Side-chain replacements in a minibinder against riboflavin kinase

The site on riboflavin kinase from Candidatus Magasanikbacteria bacterium poses a problem of mixed chemistry. Along one helix and the loop before it, nonpolar side chains lie among hydroxyl and charged groups, and a binder has to cover the former without stranding the latter away from water. All structures and outcomes described here are computed, and none has been measured.

Target sequence: MENNMFTAMVIQGEQFARVLGFPTANLAIPPKILNLDDGVYAALTIIDNVFYNSALIISRDGEKVEVHVLDQDLDLYGKEIAVQYLSFICPIIPCSGKTTLKSVVIFAIEKVRSFFDSYHSN

Starting binder, 69 residues: SDEAERILARLIRAGEITPEDLAEMAESLEEAADDPEEAERRIRRHKRKFGPVADGVIEFLMELIREAQ

Each design is made from the reference, the best binder up to that point, and compared with it. The starting binder is the first reference. Replacements always refer to the binder.

The first design, R10E with P19A, gives a large predicted loss. Binder R10 has no lasting contact with the target, whereas P19, in the second helix, rests against target I93 and F107. The variant cannot be placed on the target with confidence, so its new contacts are unknown. Alanine may cover this nonpolar patch less well than the proline ring, although the charge reversal could also contribute.

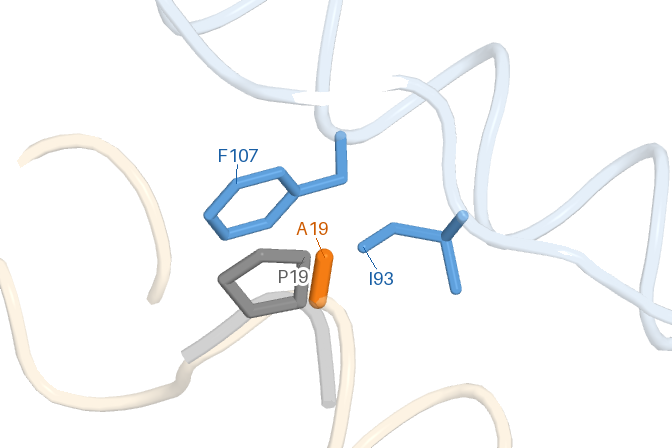
P19A near target I93 and F107, with the old side chain in gray, the new one in orange and target residues in blue. These views use one predicted model apiece and draw its polar contacts as dashes; the text counts only contacts that most of the models share.

Combining L22E and I65A also leads to a large predicted loss. In the reference, L22 of the second helix lies against target S103 and F107, and I65 of the fourth helix meets target T99. No reliable complex emerges. A carboxylate beside an aromatic ring is probably costly to remove from water, and alanine has less reach than isoleucine.

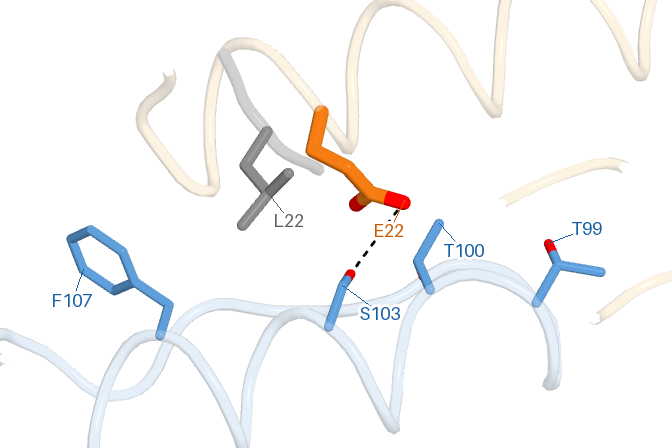
L22E with target T99, T100, S103 and F107.

For E30K with L64M, the predicted loss is again large. Binder E30 hydrogen bonds to the backbone of target K98, T99 and T100 and to the T100 side chain. Backbone NH groups at the start of a helix are exposed and suit an acid, while lysine cannot accept their hydrogen bonds. This may explain the uncertain placement, though methionine simultaneously replaces a leucine that touches target T99, K102 and S103.

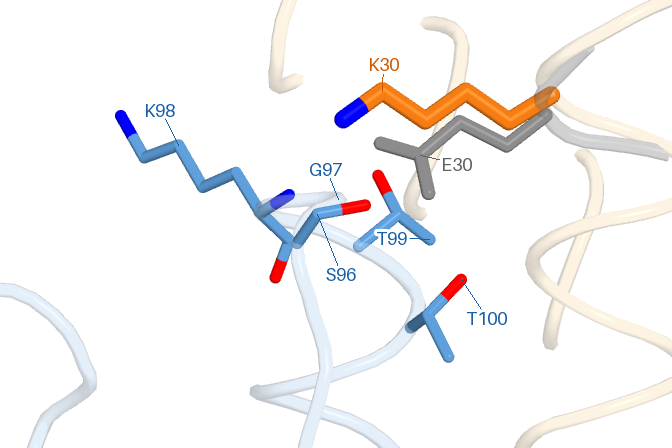
E30K, laid onto the reference pose, with target S96, G97, K98, T99 and T100.

R13Y together with T18I produces a large predicted loss. Binder R13, in the first helix, touches target S114 and forms a salt bridge with D117, while loop residue T18 only grazes target F107. Tyrosine cannot keep the ion pair, one possible reason that the variant finds no dependable position.

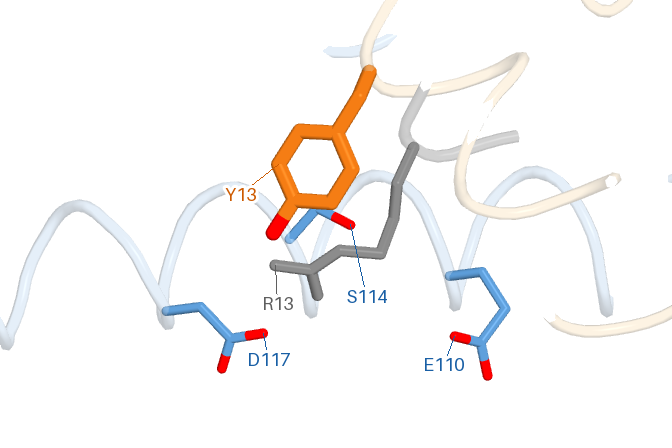
R13Y with target E110, S114 and D117.

A design carrying E16L and P19A shows a large predicted loss. Like R10, loop residue E16 makes no persistent target contact. P19A has now left the complex unresolved alongside two different partners, which strengthens the inference that proline against target I93 and F107 matters, though it is not tested alone.

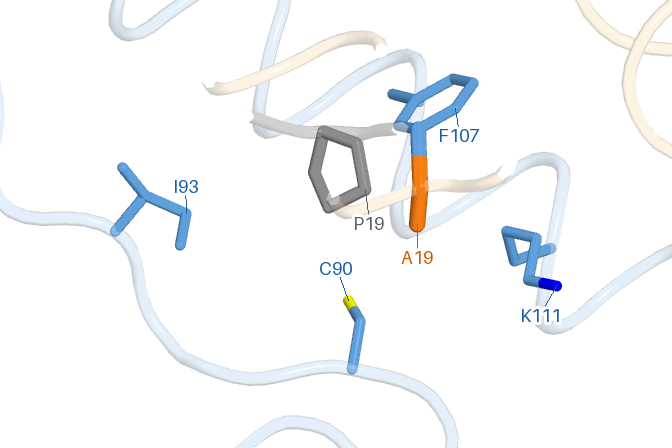
P19A with target C90, I93, F107 and K111.

With A26K and L61K, the result is a large predicted loss. Binder A26 sits directly against target T100, and L61 lightly brushes target T99 and S103. The model offers no trustworthy arrangement for the two lysines. They are probably difficult to fit so close to the target helix, and they add positive charge near its K98 and K102.

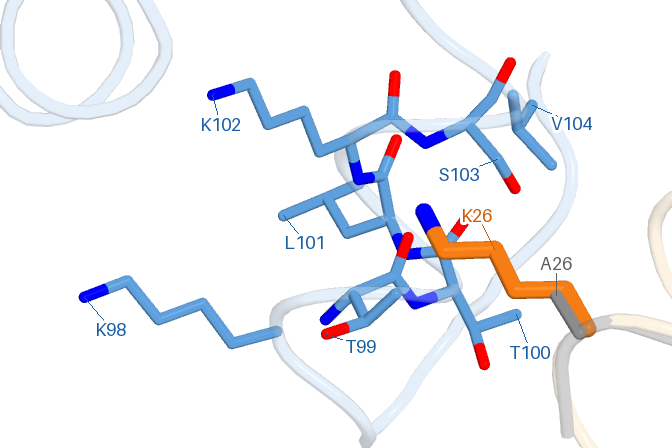
A26K, laid onto the reference pose, with target residues K98 through V104.

Pairing R13K with A26I brings a large predicted loss. Lysine keeps the charge that faces target D117 but is shorter than arginine and has different hydrogen-bonding geometry. Isoleucine puts a branched side chain where only a methyl group met target T100. Either could account for the lack of a well-defined complex, and crowding at position 26 would fit the lysine result too.

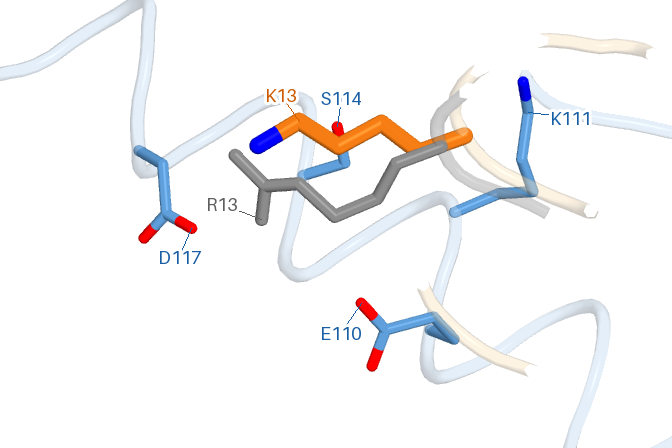
R13K, laid onto the reference pose, with target E110, K111, S114 and D117.

A large predicted loss follows from L22H and A23D. Histidine replaces the leucine against target S103 and F107, and aspartate replaces an alanine at the fringe of target I93, T100 and V104. The variant's placement is uncertain. As with L22E, the likely difficulty is polar chemistry introduced over a mostly nonpolar surface.

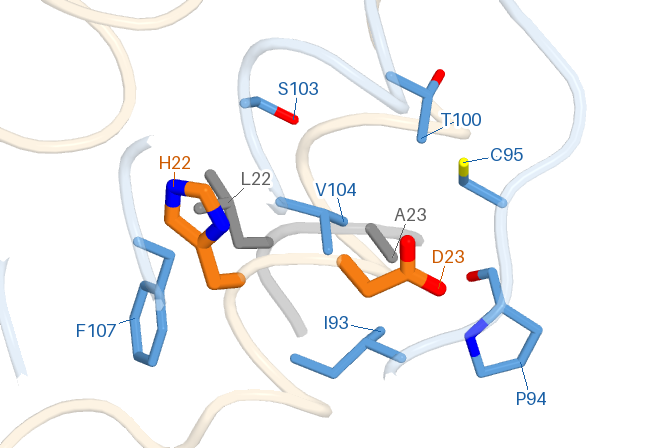
L22H and A23D with target residues including I93, T100, S103, V104 and F107.

F60V with L61Q yields a clear predicted gain. Both lie in the fourth helix. Where L61 hardly reached target T99 and S103, Q61 hydrogen bonds to both and packs against T99. A neutral amide can donate and accept hydrogen bonds, which plausibly suits these hydroxyl-bearing residues better than leucine or lysine does. V60 gives up the contact F60 made with target I106, but binder E5 and L8 now meet that residue, and A26 adds a backbone hydrogen bond to target T100. The contributions of the two replacements cannot be separated. Both are carried forward in the new reference.

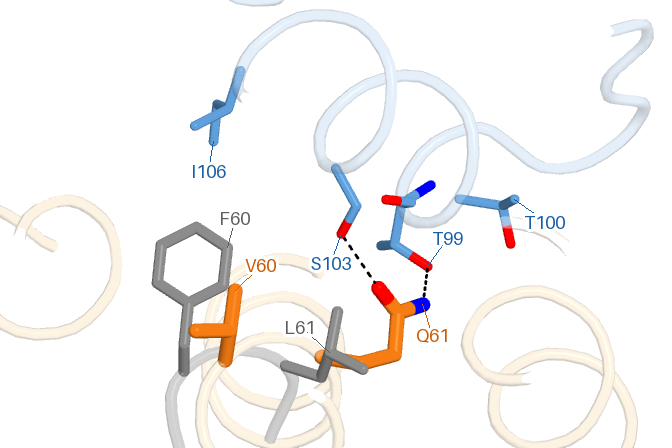
L61Q and F60V with target T99, T100, S103 and I106.

Introducing A9Y and R13Y causes a large predicted loss. In the current reference, A9 touches target E110, and R13 forms salt bridges with both E110 and D117. Two bulky rings may crowd this acidic stretch while removing its positive partner, and no convincing complex is obtained. Every replacement of R13 so far accompanies a loss, but always with a second change.

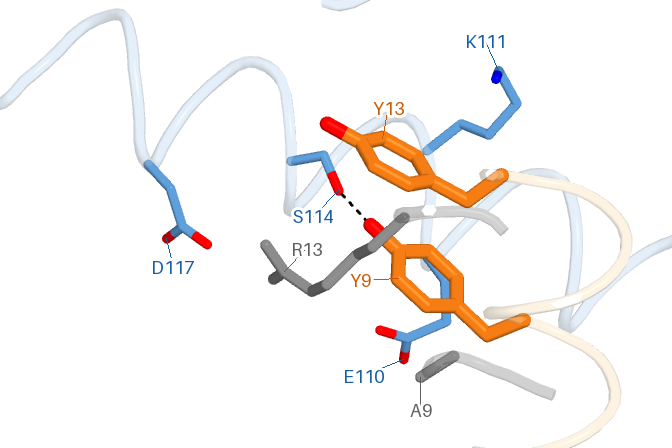
R13Y and A9Y with target E110, K111, S114 and D117.

The combination of L8F and I17L gives a large predicted gain. In the first helix, L8 reached only target I106, whereas F8 spreads across S103, I106, F107 and E110. In the following loop, L17 keeps the contact I17 had with target F107. Broader nonpolar coverage by the ring is the likeliest explanation, although the loop change may help. Binder A4 now meets I106, and E5 moves from I106 to the like-charged E110, while A9 loses its contact with E110 and R13 its salt bridge to it. This design becomes the reference, retaining all four accepted replacements.

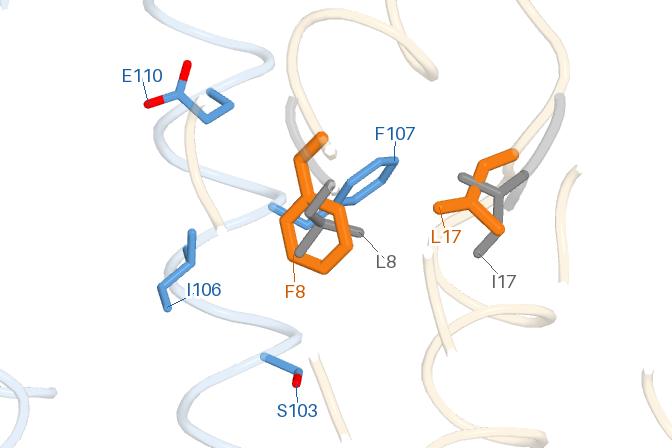
L8F and I17L with target S103, I106, F107 and E110.

E20M with A68Y leaves predicted binding essentially unchanged. Binder M20 touches target I93 just as E20 did. Near the end of the fourth helix, Y68 lies against target K98, T99 and K102, where alanine scarcely reached T99. The contacts do not explain why this added coverage brings no benefit, and neither replacement is kept.

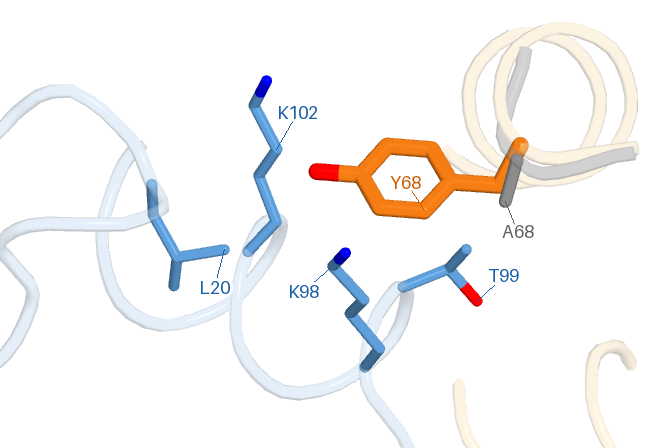
A68Y with target L20, K98, T99 and K102.

Making A4L and F8A results in a large predicted loss. Alanine removes the ring that spans target S103, I106, F107 and E110, while leucine adds bulk one helical turn away, beside I106. The complex is no longer confidently modelled. This is consistent with a need for a sizeable nonpolar residue at position 8, though L4 may itself interfere.

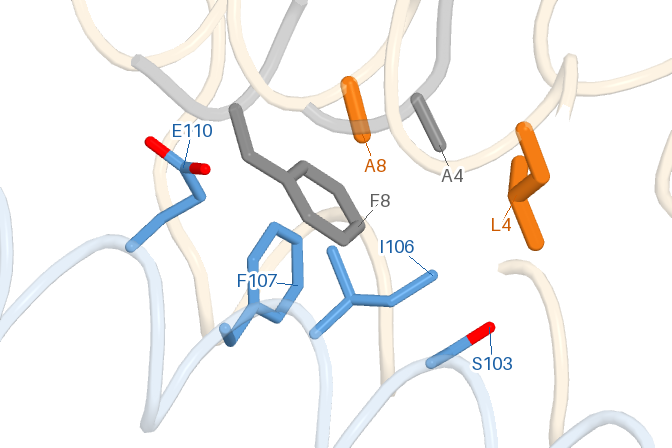
F8A and A4L with target S103, I106, F107 and E110.

A26N and E27Q together incur a large predicted loss. In the reference, both binder positions make backbone hydrogen bonds with target T100, and E27 also hydrogen bonds to target S96. The variant has no reliable placement. Asparagine, like lysine and isoleucine, may be too large for the close approach at position 26, and neutralizing E27 could weaken the bond to S96.

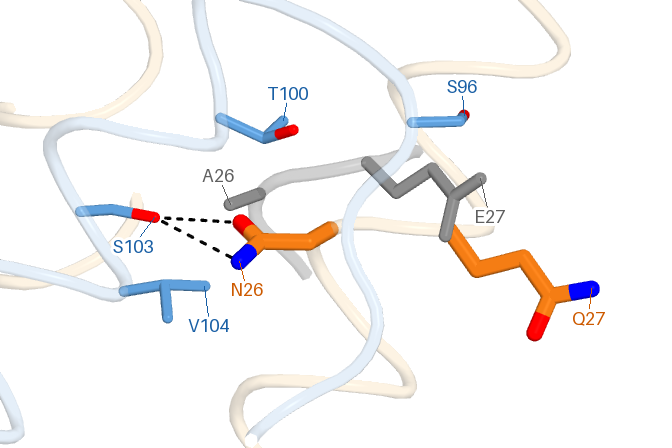
A26N and E27Q with target S96, T100, S103 and V104.

The design with L17F and E30D suffers a large predicted loss. Aspartate preserves the charge of E30 but is one methylene shorter, and may fail to reach the backbone of target K98 to T100 and the hydroxyls of T99 and T100. Phenylalanine could also overfill the space L17 occupies beside target F107. Without a dependable model of the complex, both explanations remain open.

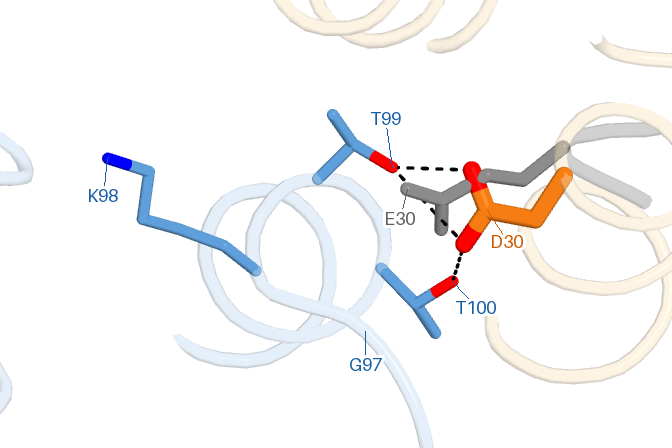
E30D with target G97, K98, T99 and T100.

L17A combined with E30L registers a large predicted loss, again with no settled position on the target. Alanine offers less surface to target F107, and leucine cannot hydrogen bond to the start of the target helix. Taken with the lysine and aspartate designs, this suggests that both the charge and the length of E30 matter, although none changes it alone.

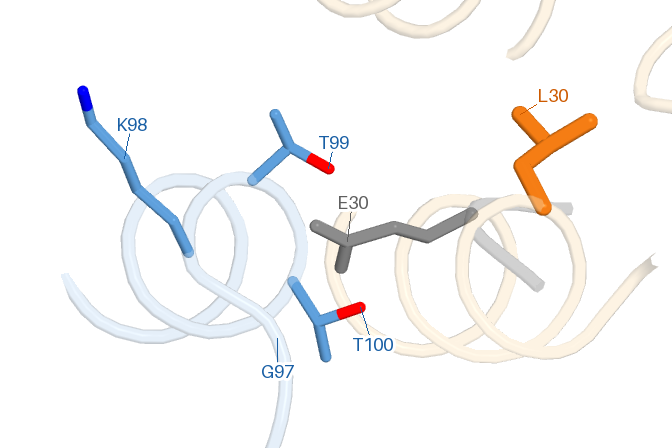
E30L, laid onto the reference pose, with target G97, K98, T99 and T100.

The best design overall carries L8F, I17L, F60V and L61Q. It shows a large predicted gain over the starting binder, and its interface is modelled with confidence.

Final binder: SDEAERIFARLIRAGELTPEDLAEMAESLEEAADDPEEAERRIRRHKRKFGPVADGVIEVQMELIREAQ

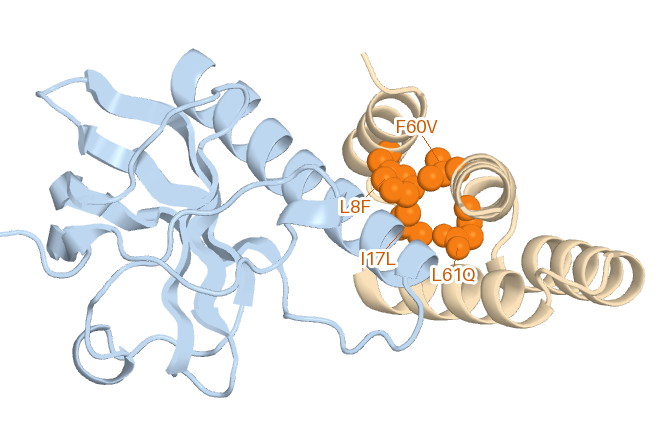
The final complex, with the target in pale blue, the binder in pale orange and side chains that differ from the start as orange spheres.

The predictions favor nonpolar coverage of target I93, I106 and F107, supplied by an aromatic ring at binder position 8, medium-sized aliphatic residues at 12, 17 and 22, and proline at 19. At the start of the target helix they favor glutamate at binder position 30 for the exposed backbone, glutamine at 61 for T99 and S103, and a small alanine at 26 against T100, with E27 reaching S96 and L64 and I65 covering T99. Arginine at 13 seems prudent to retain, although it is not among the principal contacts of the final design. Because the replacements come in pairs, these preferences are inferences. The predictions argue against polar groups at 22, added bulk at 26, alanine at 8 or 19, and any shortening or loss of the acid at 30.